Client: The target is a very-short-patch-repair endonuclease from Bacteroidales, a type of DNA repair enzyme. The site spans helices, a strand and loops, mixing acidic and aromatic side chains.

Target sequence: MRNEDDKLMNRKDQKGNRKRLRRTATPSEKGLWKLLKELRPYGILFHRQHSIGKYIVDFYCPKIRLVIELDGQSHVGNEEYDIYREEYIKQVAGVRFLRYENKFVFEHPDCILADIKEIWNSCL

Starting minibinder, 68 residues: MSEGERVTREFDALARKANEREKMHLLQAFVPKMMAAAGPGYSEAERRALQREFYLMGKRILRRIAAQ

The predicted pose of the binder on its target:
């Protein structure tokens, strides 16, 4: 085994890539998930950490092809990657994106629900 | 001009210059700015209703900008 050539060394040195491998949700991710679960009785079902092509998205509702992601990073260093990633996902799966700042999840959950219901109703 | 009208005009002006990601951030900041302009004296239920109304107002402004 080529452990020195393995991606493990790169993962230890790259905290962004290591965050992709985390199994523990952040407080905002937990809060948003709890909110999204309230939509299940209406038939609106989200999956966490769903794969679309080569990328994993935070939350995905297949029935309305809606991706929801938390914008927890304000770093400018990832902008080109984020633009390419979003365009790839939109192109591959024809999805809509909603993005929310972490604090918006706690401060304005009703606004998030309103956005989702609006999209849901437009697909009926 | 009221403080709410000033906040709304500022939002409109900034949104016209903003890309899509910036528009989402502006919209999410618009709600607390409008709540501050509305001031205190609302019950919790009234505050939630106002927050939703301001959010929808911001979205309507963004749609109008996109239609131009």
């Amino acid at each position: 085994m080529r452990n020195e050539d393995d991606k493990l060394m790169n993962r230890k040195d790259q905290k962004g890539n290591r965050k992709r491998l985390r199994r523990t949700a952040t407080p905002s991710e937990k809060g948003l998930w709890k909110l999204l679960k309230e939509l299940r009785p209406y038939g609106i079902l989200f999956h966490r950490q769903h794969s679309i092509g080569k990328y994993i998205v935070d939350f995905y509702c297949p029935k309305i092809r809606l991706v929801i992601e938390l914008d927890g990073q304000s770093h400018v260093g990832n902008e080109e990657y984020d633009i390419y990633r979003e365009e790839y996902i939109k192109q591959v799966a024809g999805v809509r994106f909603l993005r929310y700042e972490n604090k918006f999840v706690f401060e304005h959950p009703d606004c998030i629900l309103a956005d989702i219901k609006e999209i849901w109703n437009s697909c009926l | 001009m009221s403080e709410g009208e000033r906040v709304t005009r500022e939002f409109d002006a900034l949104a016209r210059k903003a890309n899509e990601r910036e528009k989402m951030h502006l919209l999410q900041a618009f709600v607390p700015k409008m709540m501050a302009a509305a001031g205190p004296g609302y019950s919790e239920a009234e505050r939630r209703a106002l927050q939703r109304e301001f959010y929808l107002m911001g979205k309507r402004i963004l749609r109008r900008i996109a239609a131009q």

Consultant: The binder faces that site with helices 2 and 3. All structures and binding changes here are computed, not measured, and reflect how a prediction model rates each variant's interface.

Client: What does R63H do? The binder's Arg63, on helix 3, forms a salt bridge with the target's Glu118.

Consultant: Predicted binding is essentially unchanged, so the starting design stays. His63 has no lasting target contact, while the binder's Arg21 now rests against the target's Arg99. The lost bridge seems dispensable, perhaps because the binder's Lys59 also pairs with Glu118.

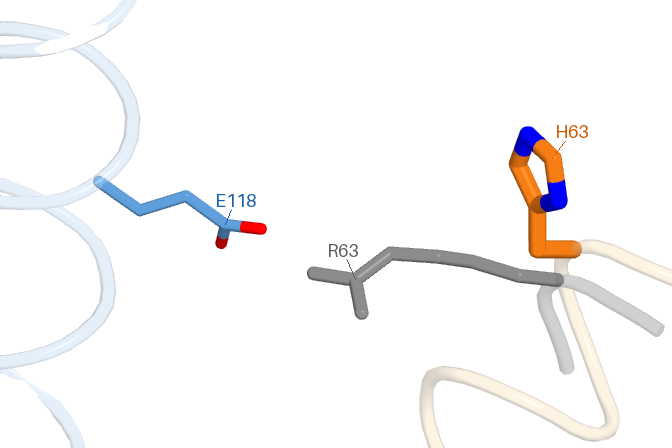
R63H beside the target's Glu118, with the old side chain gray, the new one orange and target residues blue. These views use one predicted model apiece and draw its polar contacts as dashes; the discussion ignores those that don't recur across predictions.

Client: And R47A? The binder's Arg47, also on helix 3, makes no consistent contact with the target.

Consultant: It is predicted to stabilize the complex and becomes the best design so far. Ala47 has no regular partner either, so the contacts don't explain the gain.

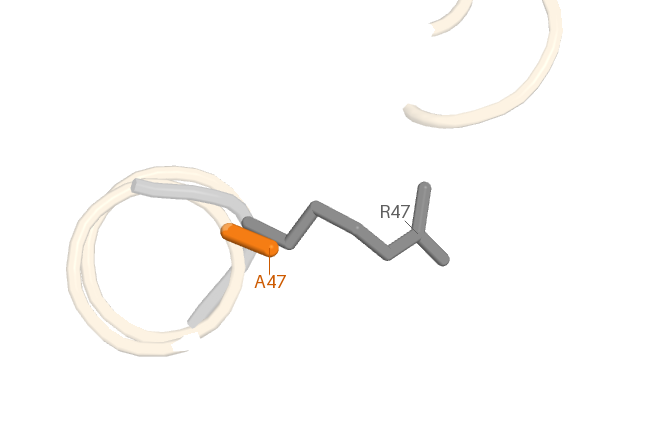
R47A, with no target residue near enough to draw.

Client: What about Q28I/R48K? The binder's Gln28, on helix 2, hydrogen-bonds to the target backbone at Arg99 and Glu101 and lies against Tyr100 and Phe104. The binder's Arg48 pairs with the target's Asp110.

Consultant: This variant scores far below the best design so far, and the binder cannot be placed reliably. Isoleucine's side chain cannot form those hydrogen bonds, a plausible cause, but the two mutations aren't separated.

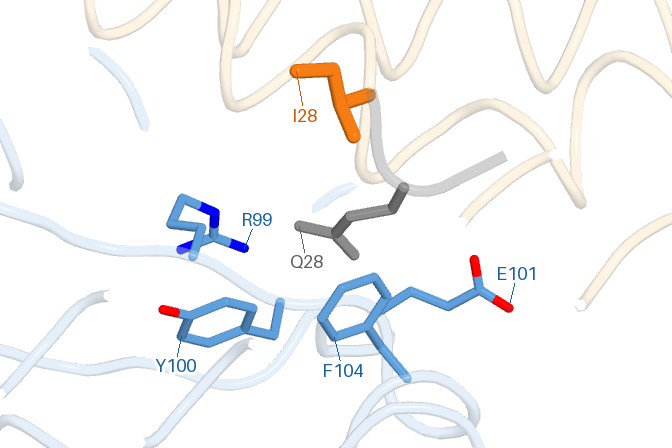
Q28I with the target's Arg99, Tyr100, Glu101 and Phe104.

Client: How does P32H fare? The binder's Pro32, in helix 2, only grazes the target's His108.

Consultant: Predicted binding is sharply reduced. His32 brushes the target's Glu107, and the binder's Met24 loses its packing against the target's Arg99. Proline may shape the helix in a way that suits the site.

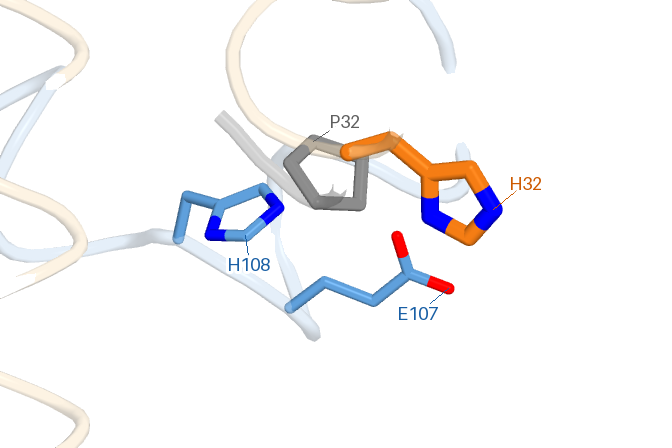
P32H near the target's Glu107 and His108.

Client: The binder's Lys59, on helix 3, bridges to the target's Asp115 and Glu118. What happens with K59A?

Consultant: It is predicted to destabilize the complex severely. No dependable binding arrangement emerges, probably because alanine offers no charge to those two carboxylates.

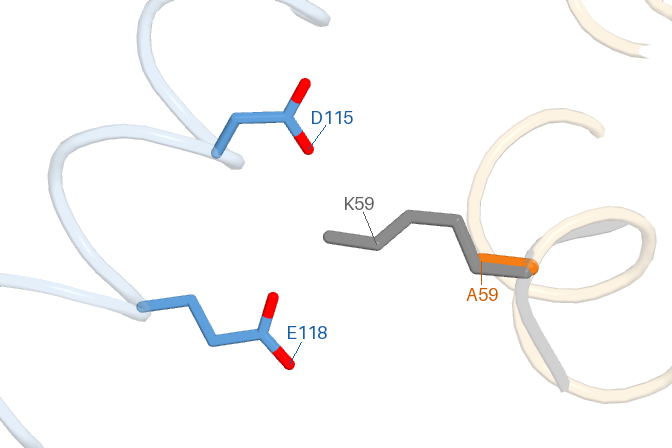
K59A laid onto the earlier design's pose, with the target's Asp115 and Glu118.

Client: What about Q28Y, replacing the glutamine that bonds to the target backbone at Arg99 and Glu101?

Consultant: Predicted binding is greatly reduced, and the binder's placement is uncertain. The ring probably cannot reproduce the amide's hydrogen bonds in the space beside the target's Tyr100 and Phe104.

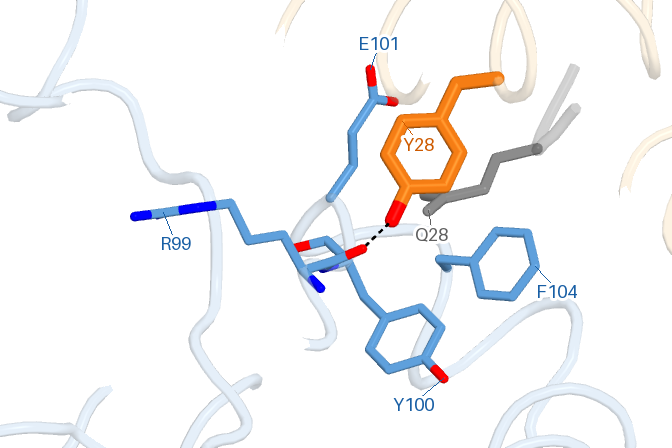
Q28Y among the target's Arg99, Tyr100, Glu101 and Phe104.

Client: And Y55D? The binder's Tyr55, on helix 3, sits against the target's Phe104, Cys111 and Asp115, and hydrogen-bonds to that aspartate.

Consultant: It scores far below the best design so far. The binder docks differently, and Asp55 finds no stable partner. The likely cost is losing the ring's packing while bringing negative charge toward an acidic surface.

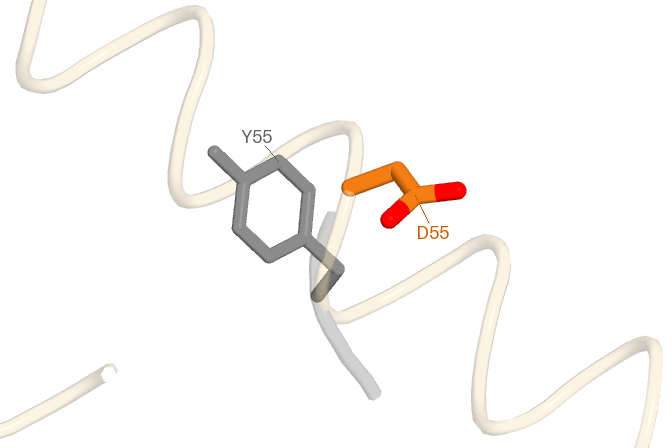
Y55D with the old binder laid onto the new pose and no target residue close enough to draw.

Client: What does A47K do, given that the binder's Ala47 has no regular target contact?

Consultant: It is predicted to impair binding, so alanine stays. Lys47 has no steady partner, although the binder's Arg21 gains a salt bridge with the target's Asp82. Both long, positive residues rank below alanine here, which suggests an indirect effect that the contacts don't reveal.

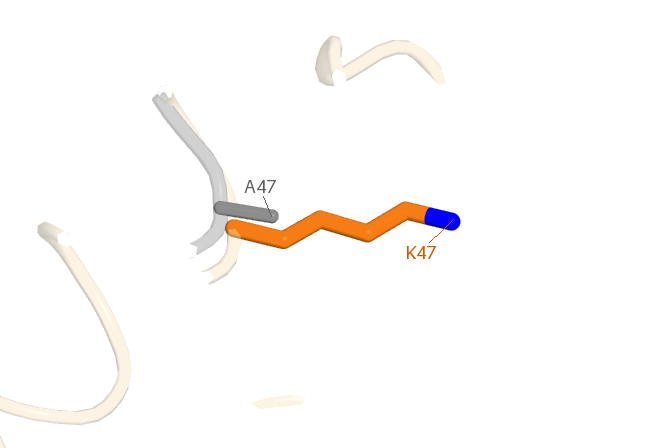
A47K, with no target residue within drawing range.

Client: How about K59N, at the lysine that pairs with the target's Asp115 and Glu118?

Consultant: Predicted binding is reduced by a wide margin. Asn59 only skims Asp115, and both bridges are gone. Together with alanine, this suggests the position needs charge and reach beyond what a short polar group offers.

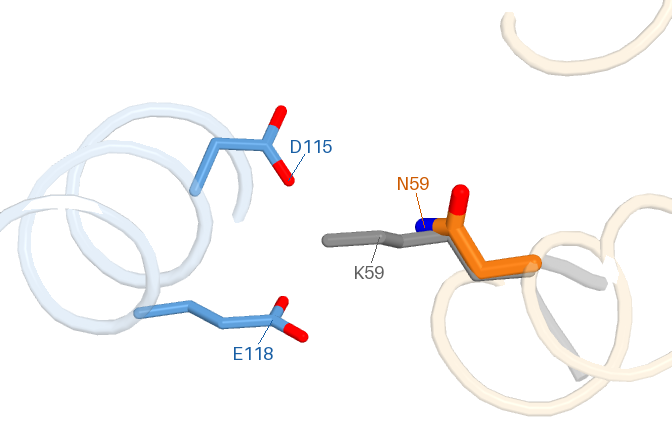
K59N facing the target's Asp115 and Glu118.

Client: And Q28R, where the binder's glutamine meets the target backbone and the Tyr100 and Phe104 pair?

Consultant: It is predicted to destabilize the complex strongly, leaving no trustworthy pose. Arginine's side chain donates hydrogen bonds but cannot accept them, and may also be too long.

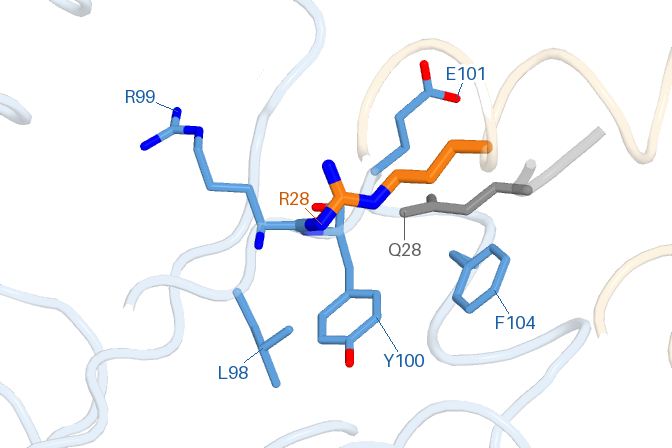
Q28R with the target's Leu98, Arg99, Tyr100, Glu101 and Phe104.

Client: Q28N puts a different amide at that same backbone contact. How does it compare?

Consultant: It scores far below the best design so far, again without a reliable placement. Asparagine is just one methylene shorter, so the amide apparently needs glutamine's reach.

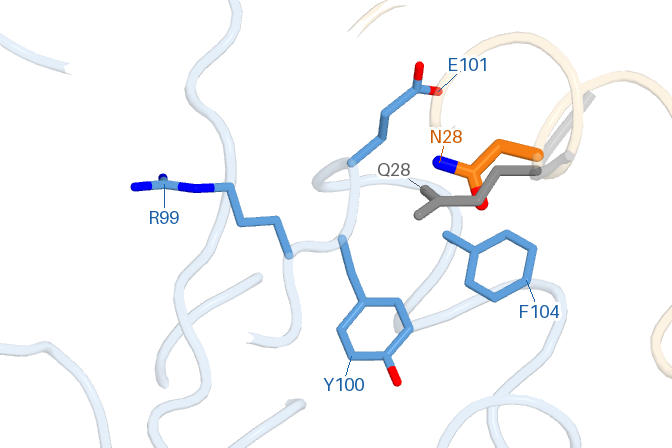
Q28N laid onto the earlier design's pose, with the target's Arg99, Tyr100, Glu101 and Phe104.

Client: The binder's His25, on helix 2, hydrogen-bonds to and leans against the target's Asp71 and Glu101. What does H25N do?

Consultant: Predicted binding is much reduced. Asn25 keeps only a faint contact with Asp71, and is probably too short to engage both acids.

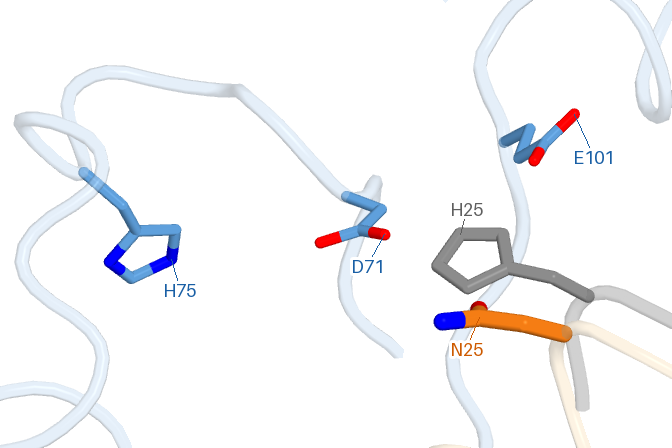
H25N near the target's Asp71, His75 and Glu101.

Client: What about H25R/Q51S? It changes that histidine and the binder's Gln51, which rests on the target's His108 from helix 3.

Consultant: Predicted binding is greatly improved, and both mutations join R47A in the best design so far. Arg25 forms a salt bridge with the target's Asp71, Ser51 hardly reaches His108, and the binder's Met24 loses its packing against the target's Arg99. A long cation beside an acid is the likelier explanation, but neither mutation appears alone.

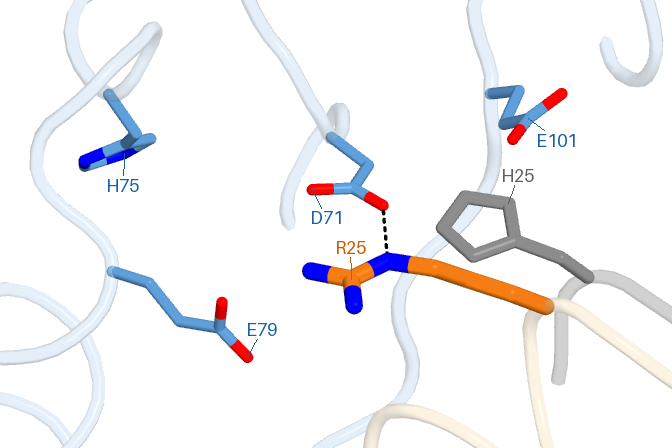
H25R with the target's Asp71, His75, Glu79 and Glu101.

Client: And R52V? The binder's Arg52, on helix 3, lightly brushes the target's Asp110, Cys111 and Ala114.

Consultant: It scores above the best design so far and is carried forward. Val52 settles against Asp110. A compact side chain may fit this spot better than a flexible arginine that forms no salt bridge.

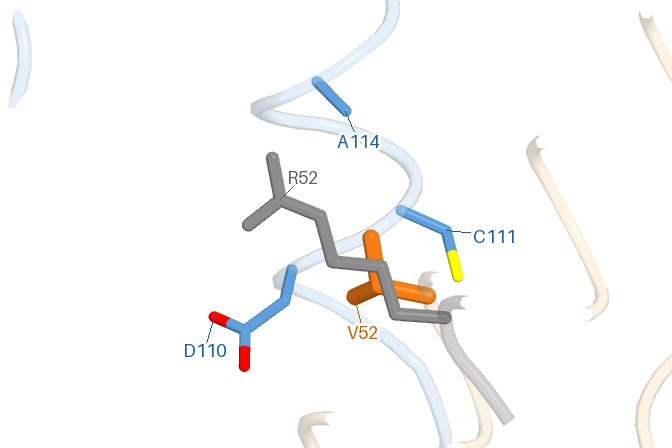
R52V beside the target's Asp110, Cys111 and Ala114.

Client: The binder's Met24, on helix 2, now only grazes the target's Arg99. What happens with M24T?

Consultant: Predicted binding is about the same, and methionine stays. Thr24 touches Arg99 just as lightly. The binder's Arg21 trades its bridge to the target's Asp71 for packing and a backbone hydrogen bond at Asp82, while the binder's Val31 gains contact with the target's Phe104. These changes may offset each other.

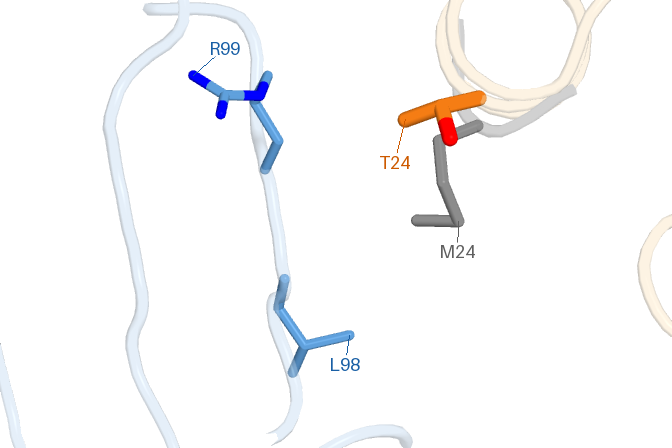
M24T near the target's Leu98 and Arg99.

Client: And M24L, at that same light contact with Arg99?

Consultant: It is predicted to impair binding severely. The binder shifts, and Leu24 has no lasting contact. Its Val52 and Leu56 gain packing against the target's Cys111 and Ala114, respectively, but its Arg21 loses bridges to the target's Asp71 and Glu86 and leaves the like-charged Arg99. Since threonine is tolerated, leucine's particular shape may be responsible.

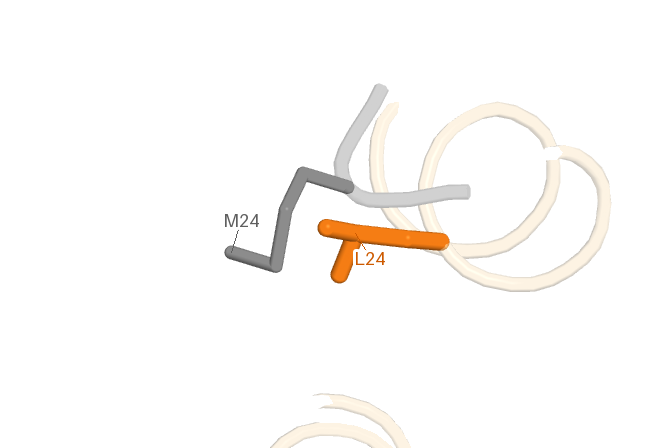
M24L with the old binder laid onto the new pose and no target residue near enough to show.

Client: What about R25K/Y55E? The binder's Arg25 now bridges to the target's Asp71 and Glu79, and its Tyr55 lies against the target's Phe104, Cys111 and Asp115.

Consultant: The pair scores far below the best design so far. The binder sits differently, and neither new residue holds a target contact. As with Y55D, an acid replacing the ring could be enough, so lysine at 25 cannot be judged separately.

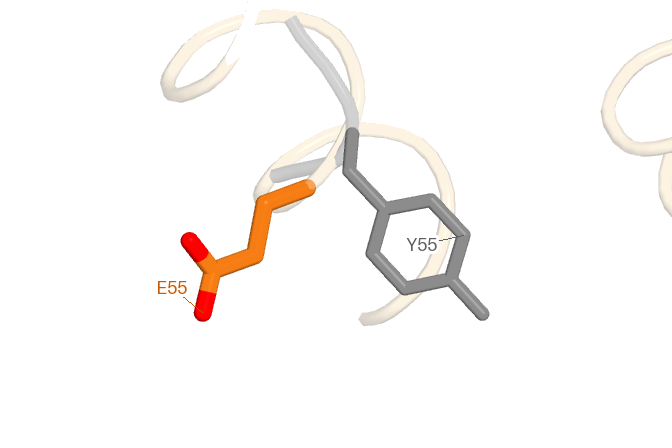
Y55E with the old binder laid onto the new pose and no target residue in drawing range.

Client: And Q28E/A67R? The binder's Gln28 bonds to the target backbone, while its Ala67, on helix 3, has no consistent partner.

Consultant: Predicted binding is heavily reduced, with no well-defined pose. Glutamate lacks the amide's hydrogen-bond donor and may repel the target's Glu101, though a contribution from A67R cannot be excluded.

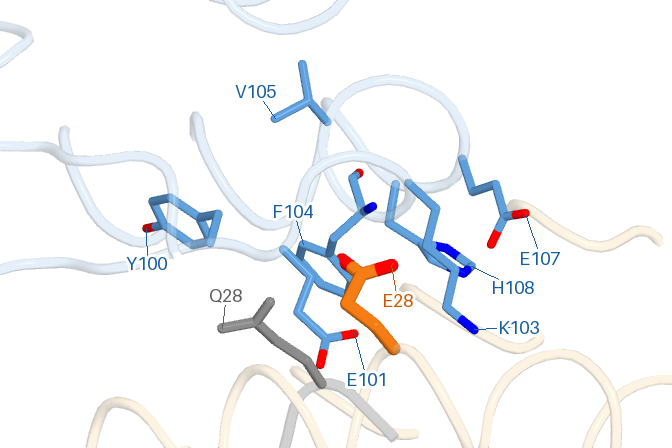
Q28E laid onto the earlier design's pose, with target residues including Tyr100, Glu101 and Phe104.

Client: Which design is best overall?

Consultant: The one carrying H25R/R47A/Q51S/R52V, which scores far above the start and has a confidently predicted interface.

Final sequence: MSEGERVTREFDALARKANEREKMRLLQAFVPKMMAAAGPGYSEAEARALSVEFYLMGKRILRRIAAQ

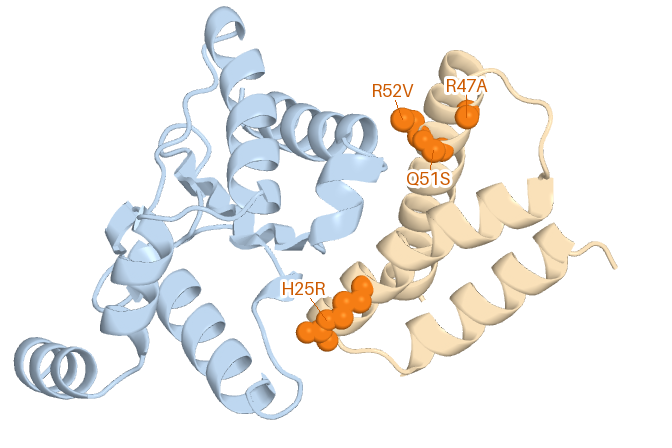
The final complex, with the target pale blue, the binder pale orange and side chains that differ from the start as orange spheres.

Client: So what does this target want from a binder?

Consultant: The predictions favor a precisely fitted center flanked by positive charge. At the center, the binder's Gln28 reaches the target backbone with its amide, and its Tyr55 lays a ring against the target's Phe104 and Cys111 while hydrogen-bonding to Asp115.

On the flanks, they favor long cations: binder Lys59 for the target's Asp115 and Glu118, and probably binder Arg25 for Asp71 and Glu79. The binder's Arg21, Arg48 and Arg63 add further salt bridges, though the last appears replaceable. Where arginine has no salt bridge, at binder positions 47 and 52, small nonpolar residues rank higher.

The predictions argue against replacing the binder's Gln28, putting an acid at 55, or using short neutral residues at 25 or 59. They also disfavor histidine at 32 and leucine at 24, so even a lightly touching position is not necessarily free to change.